Client: The target is a DUF190 domain-containing protein from Nocardioides sp., possibly just one domain of it: MSLATGPAARLTIILHADAYWHHHSLSDEILHRALEAGLAGASRFHGIEGFGRSGRLHTDIDPDTMSSLPAEVVIVDPSPERLREFLSQLDEILDHGIAIIDTVEVAIVSRPAPPVTPGPRSTRSETK

The starting design is a 63-residue minibinder: SIRMNIFVFVGSQDLEEPDEYLIRLIDLDSGRTLTKYVPAPIPREELLAIARRLREEFKEALQ

Backbone model:
């Protein structure tokens, strides 16, 4: 097993799951634009719950549209400058939400593994 | 003490057959984050209890 590590940047965007841009979801549009920009990776998480500073089990990103669950788009790239530029280009379509850029350590794990049933995943945590 | 400005997200990449859930906490004042993955299946109430407990731990770590 070999492990390659190095610094990278992560852009995390929290938005309403039902936000739209023209004919499709805003999160789909953001993922599409990330692909077109050649950013290293992107993922989307569908929220089942979110809550903010009030401690209640509601999102408070925008009270006028609080009926929707949050979604999270995560974009990773070696260059934080590329992620900042990408975020600035979203300004015209992202009018409500949370965006955070931070540094992460990327580890790529690869090994010749037997083709067997994978075991259950363990709980893991990260802080940054 | 003053209440911290923390957002908590709980979700998964696959809502129908998730392998795991993501809990992400974001301190909106500093931009610091805490991420935890919780194996599925898990009852929703138990998952949310983990998220609330993690929020309190995160608040203490930020103080």
């Amino acid at each position: 097993m070999s492990l390659a590590t190095g610094p990278a940047a992560r852009l995390t965007i929290i938005l309403h799951a039902d936000a739209y841009w023209h004919h499709h979801s805003l999160s789909d549009e953001i993922l599409h634009r990330a692909l077109e920009a050649g950013l290293a990776g992107a993922s989307r998480f569908h929220g089942i719950e979110g809550f903010g500073r009030s401690g209640r089990l509601h999102t408070d990103i925008d009270p006028d549209t609080m009926s929707s669950l949050p979604a999270e788009v995560v974009i990773v790239d070696p260059s934080p400058e590329r992620l900042r530029e990408f975020l600035s280009q979203l300004d015209e379509i992202l009018d409500h939400g949370i965006a955070i850029i931070d540094t992460v350590e990327v580890a790529i794990v690869s090994r010749p593994a037997p083709p067997v049933t994978p075991g259950p995943r363990s709980t893991r945590s990260e802080t940054k | 003490s003053i209440r911290m400005n923390i957002f908590v997200f709980v979700g998964s990449q696959d809502l129908e057959e998730p392998d795991e859930y993501l809990i992400r906490l974001i301190d909106l004042d500093s931009g610091r984050t805490l991420t935890k993955y919780v194996p599925a299946p898990i009852p929703r109430e138990e998952l949310l209890a983990i998220a609330r407990r993690l929020r309190e731990e995160f608040k203490e770590a930020l103080q």

Where do they meet?

Consultant: All structures and binding effects here are computed predictions, not experimental findings. The binder's first strand pairs with the target strand running from His46 to Phe51. Nearby lie the target's hydrophobic Ile14, Phe45, Ile98 and Ile100, and its charged Arg10, Glu72 and Arg124. The binder's other strands and its helix also reach this site.

Client: Binder Lys36, on the third strand, has no steady target contact. Does K36Q make for a weaker binder?

Consultant: Not weaker, just about equivalent in the prediction. Gln36 makes no lasting contact either, so this charge seems to matter little. The parent sequence keeps lysine.

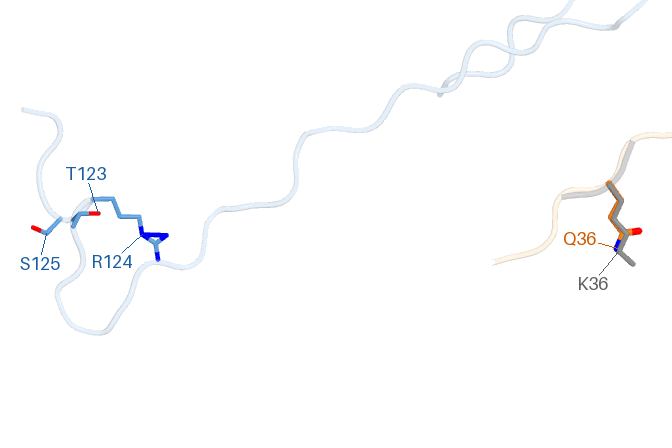
K36Q beside target Thr123, Arg124 and Ser125, with the old side chain gray, the new one orange and target residues blue. These views use one predicted model apiece and draw its polar contacts as dashes; only those that persist from model to model count as bonds in the text.

Client: Next is F9L+V10I+K36E+L48V. Binder Phe9 lies against target Ile14, Phe45, Gly47, Pro70, Ala71 and Glu72. Binder Val10 pairs with and rests on target Ile48 and Glu49, binder Leu48 touches that glutamate, and Lys36 is free. Does this reduce affinity?

Consultant: Yes, predicted affinity falls sharply, and no reliable bound structure emerges. Leucine may underfill the space of the broad phenylalanine ring, but the mutations come together, so none can be singled out.

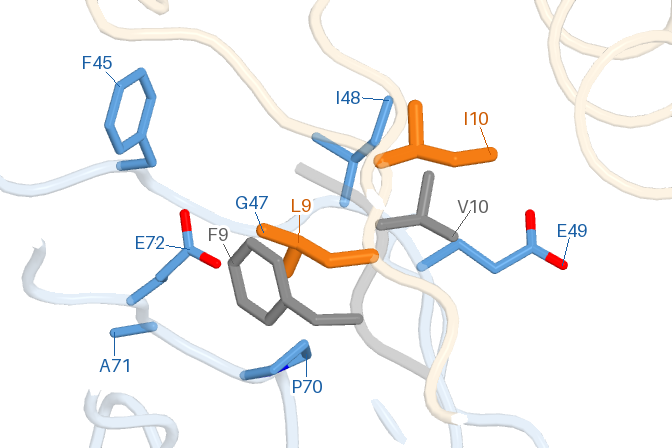
F9L and V10I near target Phe45, Gly47, Ile48, Glu49, Pro70, Ala71 and Glu72.

Client: Take V10L alone, at the valine that meets target Ile48 and Glu49. Is it enhancing, neutral or detrimental?

Consultant: Detrimental, the model says. Leu10 keeps the backbone hydrogen bonds but no longer packs against Ile48, and binder Asn5 loses touch with target Arg53. Compact, beta-branched valine suits a strand and probably fits here better than a longer side chain.

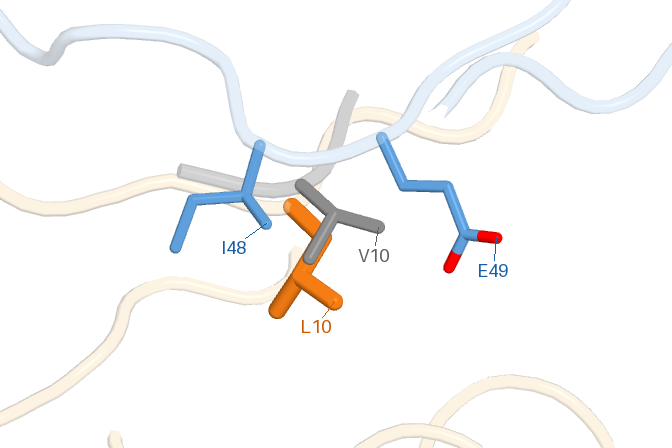
V10L with target Ile48 and Glu49.

Client: Consider R3E+S12D+D19N+R32Q. Binder Arg3 lies against target Arg53 and hydrogen-bonds to its backbone, and binder Ser12 pairs with target His46. Binder Asp19 has no steady partner, and Arg32 grazes target Lys128. Is binding up, down or flat?

Consultant: Far down in the prediction, with no dependable placement of the binder. Aspartate is a poor strand former and might disturb pairing at position 12, though the other mutations could contribute.

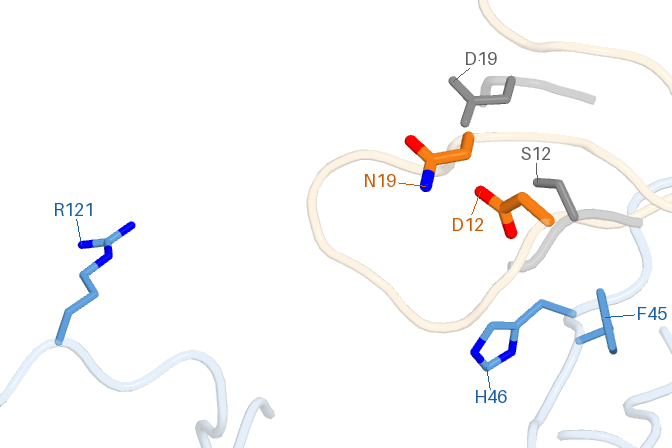
S12D and D19N with target Phe45, His46 and Arg121.

Client: Binder Phe7 sits among target Ile14, Phe51 and Ile98. Is the effect of F7Y positive, negative or null?

Consultant: Positive for predicted affinity. Tyr7 keeps those contacts and also reaches target Gly50, Gly52 and Ile61. The ring still covers the hydrophobic patch, and its hydroxyl probably extends the fit, although no new hydrogen bond appears. This mutant becomes the parent sequence.

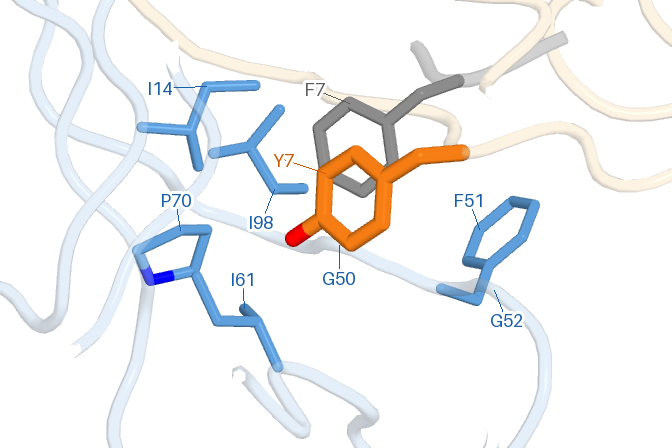
F7Y among target Ile14, Gly50, Phe51, Gly52, Ile61, Pro70 and Ile98.

Client: Assume R3N+I6V+Y7S+L28F is introduced. Binder Arg3 now only brushes target Arg53, and Ile6 brushes target Phe51 and Gly52. Tyr7 fills the patch just described, and binder Leu28 touches target Ile98. Is binding predicted to drop?

Consultant: Yes, steeply, and the model finds no convincing complex. Serine cannot cover the surface that an aromatic ring does, which is a plausible cause, though not an isolated one.

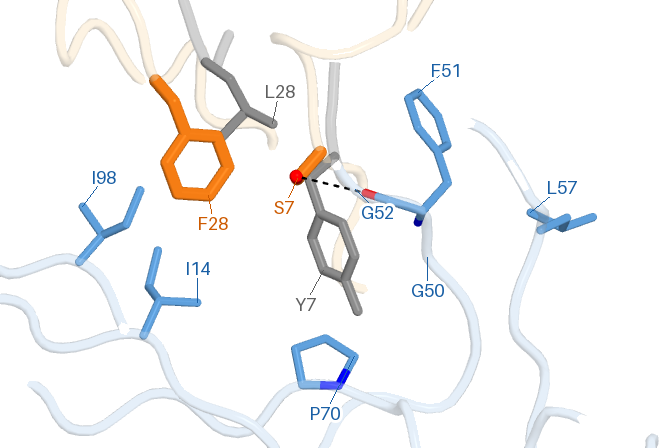
Y7S and L28F near target Ile14, Gly50, Phe51, Gly52, Leu57, Pro70 and Ile98.

Client: In R3G+S12A+Q13E+L34A, binder Arg3 has that faint contact, Ser12 pairs with target His46, Gln13 rests on target Phe45, and binder Leu34 has no steady partner. Does the mutant bind more weakly?

Consultant: No, it is predicted to bind more strongly. Ala12 keeps the backbone bond, Glu13 still rests on Phe45, and Gly3 and Ala34 stay clear of the target. The contacts do not explain the gain, and no single mutation can take the credit. All four join the parent sequence.

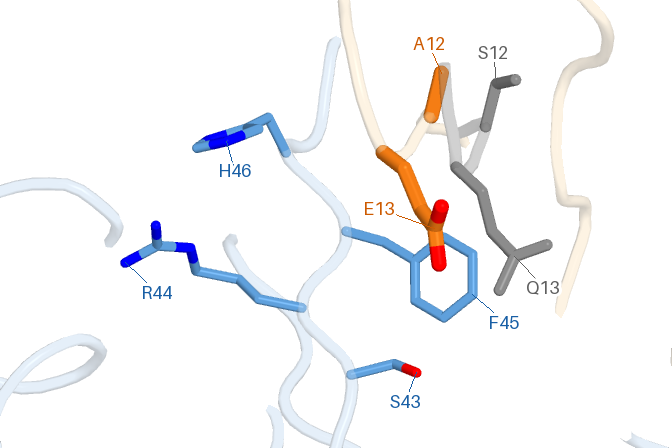
Q13E and S12A beside target Ser43, Arg44, Phe45 and His46.

Client: What about Y7L+V8R+E13D+R44T? Binder Tyr7 covers target Ile14, Gly50, Phe51 and Ile98, Val8 pairs with and leans on Phe51, and Glu13 touches target Phe45. The binder's Arg44 bonds to the backbone of target Ile48 and forms a salt bridge with Glu49. Does this lower affinity?

Consultant: Yes, predicted affinity is much lower, and the binding position becomes uncertain. Losing the ring, crowding the strand with arginine or removing the salt bridge could each be responsible.

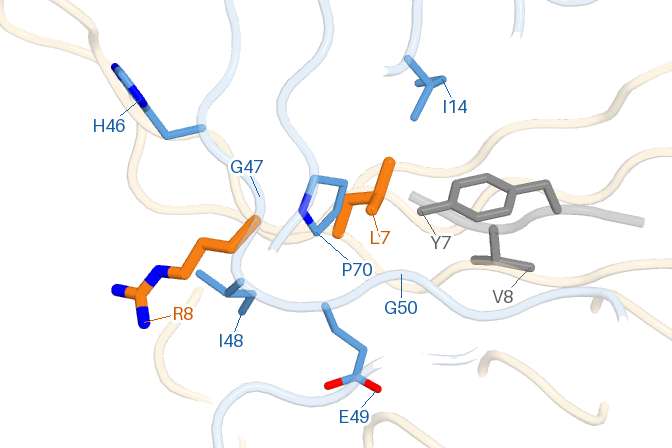
Y7L and V8R, overlaid on the parent's pose, with target Ile14, His46, Gly47, Ile48, Glu49, Gly50 and Pro70.

Client: Y7I+F9R+G11H+G31W changes both binder rings that meet target Ile14. Binder Gly11 lightly touches target His46, Gly47 and Ile48, and Gly31 skims target Ile100 and Asp102. How would you classify it?

Consultant: As strongly detrimental in the prediction, which yields no trustworthy complex. Arginine would bring charge into a largely nonpolar pocket, and the glycine sites may lack room for bulky rings. Those explanations cannot be separated here.

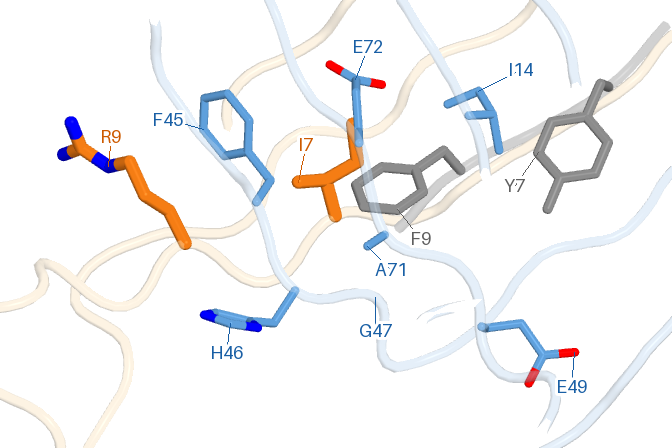
Y7I and F9R, overlaid on the parent's pose, with target Ile14, Phe45, His46, Gly47, Glu49, Ala71 and Glu72.

Client: Binder Val10 still pairs with target Ile48 and Glu49 and packs against the isoleucine. Up, down or flat after V10Q?

Consultant: Predicted binding goes a long way down, with no credible docked arrangement. Like leucine, glutamine is longer than valine and lacks its beta branch. It is also polar, which may explain why it fares worse still beside Ile48.

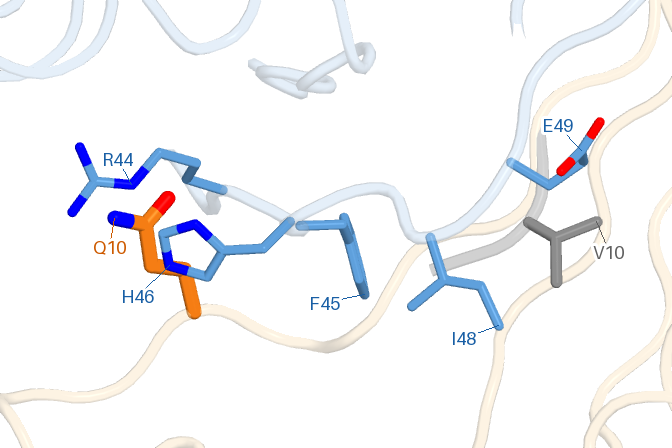
V10Q, overlaid on the parent's pose, with target Arg44, Phe45, His46, Ile48 and Glu49.

Client: Now S1A+V8I+R24M+R32A. Binder Ser1 and Arg32 have no steady contacts, and Val8 pairs with target Phe51. Binder Arg24 forms a salt bridge with target Glu72 but sits near the like-charged target Arg10. Positive, negative or null?

Consultant: Strongly negative, as modelled. Ile8 touches Phe51 but loses the backbone bond. Met24 lies against target Thr12 and Glu72, shedding both the repulsion and the salt bridge, while the alanines stay unengaged. Either lost bond could matter, and this mutant cannot tell us which.

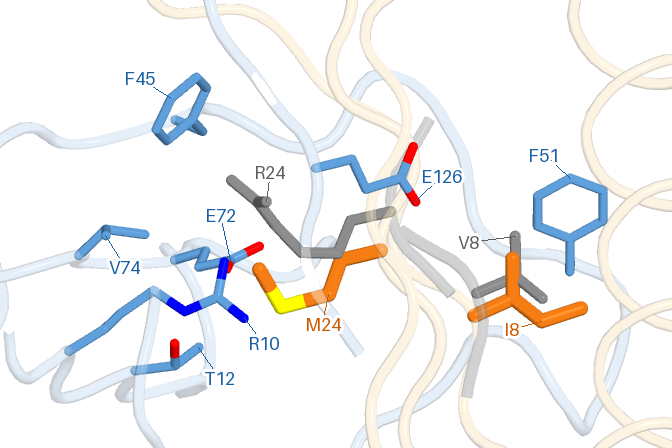
R24M and V8I with target Arg10, Thr12, Phe45, Phe51, Glu72, Val74 and Glu126.

Client: Binder Leu47, in the helix, only grazes target Ile48. With L47A, is binding expected to drop?

Consultant: Yes, it is predicted to drop. Ala47 has no steady target contact. So light a touch hardly explains the loss, and the leucine may also help hold the helix against the binder's own sheet.

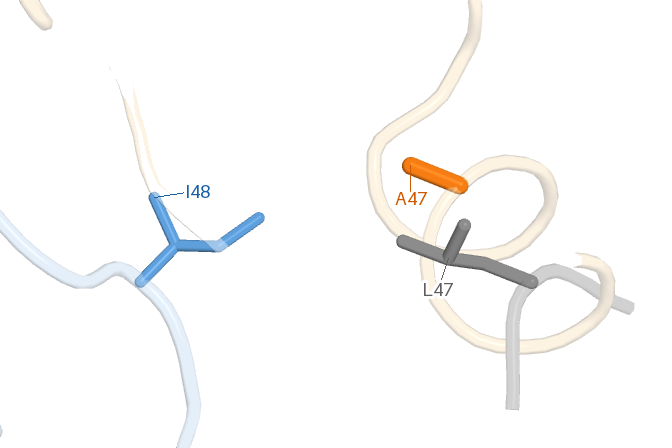
L47A beside target Ile48.

Client: Binder Glu17 is in a loop, without a lasting target contact. Does E17N weaken binding?

Consultant: No, predicted binding is stronger. Asn17 has no steady contact either, so the interface offers no explanation. Asparagine often suits turns, and removing a charge from this acidic loop might help it settle. E17N enters the parent sequence.

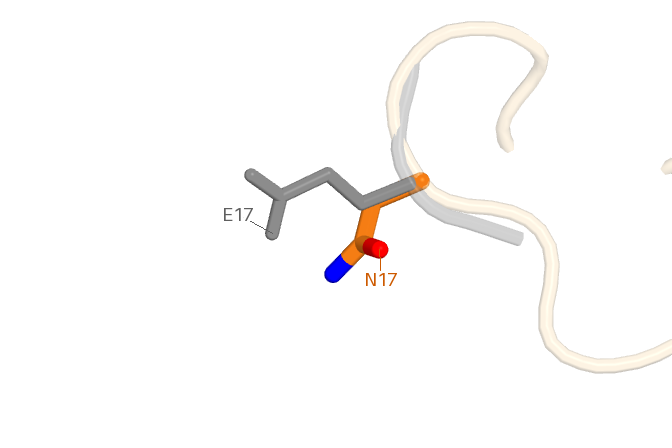
E17N, with no target residue close enough to be drawn.

Client: Binder Ile6 now makes a backbone hydrogen bond with target Arg53. Does I6H reduce affinity?

Consultant: Yes, in the prediction it does. His6 loses that bond and only brushes target Phe51 and Gly52. Isoleucine favors an extended backbone, so it probably holds this end of the strand in place better.

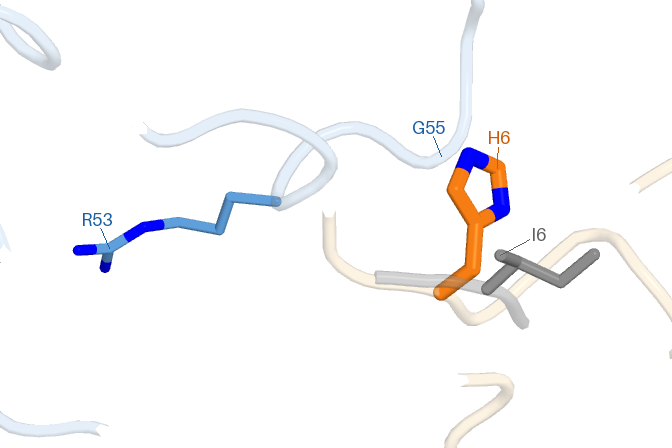
I6H near target Arg53 and Gly55.

Client: Binder Glu20 forms a salt bridge with target Arg124. Is E20Y enhancing, neutral or detrimental?

Consultant: It is predicted to be severely detrimental. The salt bridge goes, and Tyr20 makes only glancing contact with target Phe45. That apparently cannot replace the pairing of opposite charges.

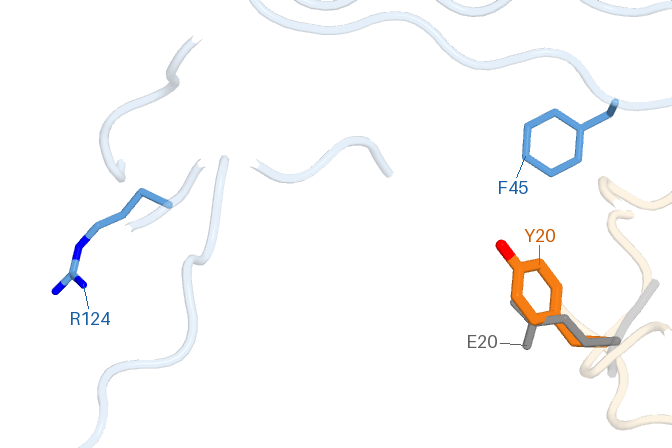
E20Y with target Phe45 and Arg124.

Client: Binder Val8 rests on target Phe51 and bonds to its backbone. Which way does binding go after V8F?

Consultant: Well down, by a large predicted margin. Phe8 keeps both interactions and adds target Gly50, and binder Phe9 gains target His46. But binder Tyr7 leaves target Gly50, Phe51 and Ile98 to touch Pro70 and hydrogen-bond to Glu72. The added bulk seems to displace a neighbor from its hydrophobic patch.

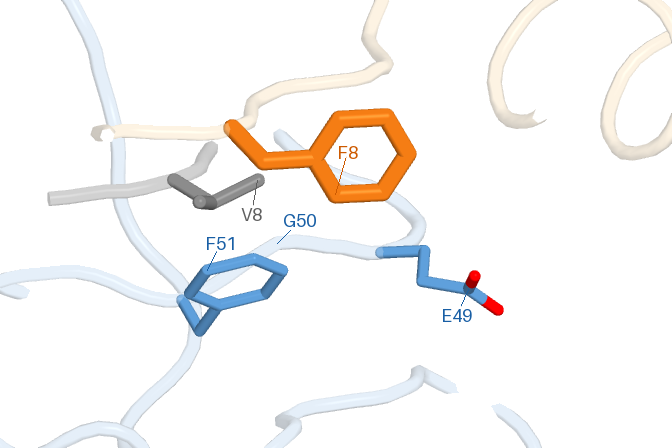
V8F with target Glu49, Gly50 and Phe51.

Client: Which design comes out best overall?

Consultant: The one carrying R3G+F7Y+S12A+Q13E+L34A+E17N, which is predicted to bind far better than the start, with a confidently modelled interface: SIGMNIYVFVGAEDLENPDEYLIRLIDLDSGRTATKYVPAPIPREELLAIARRLREEFKEALQ

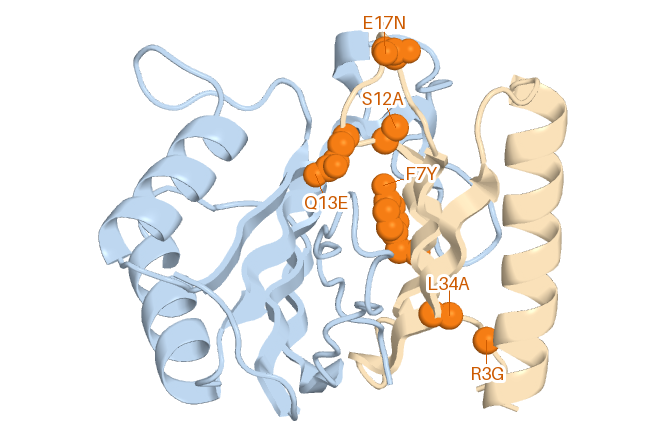
The whole final complex, with the target pale blue, the binder pale orange and side chains that differ from the start as orange spheres.

Client: So what does this target want from a binder?

Consultant: The predictions favor a strand that pairs with the target's backbone between His46 and Arg53, through binder positions 6, 8, 10 and 12. They favor beta-branched side chains along it, namely Ile6 and the compact Val8 and Val10. Between those, binder Tyr7 and Phe9 cover the surface around target Ile14. Tyrosine beats phenylalanine at 7, while the case for a ring at either site rests on combined mutants.

Around that strand, the models favor an acid at binder position 20 facing target Arg124, and leucine at 47. The best design also keeps salt bridges from binder Arg24 to target Glu72 and from binder Arg44 to target Glu49, though neither is tested alone. The predictions argue against a bulky ring at 8, a longer or polar side chain at 10, histidine at 6, and trading the salt bridge at 20 for an aromatic ring.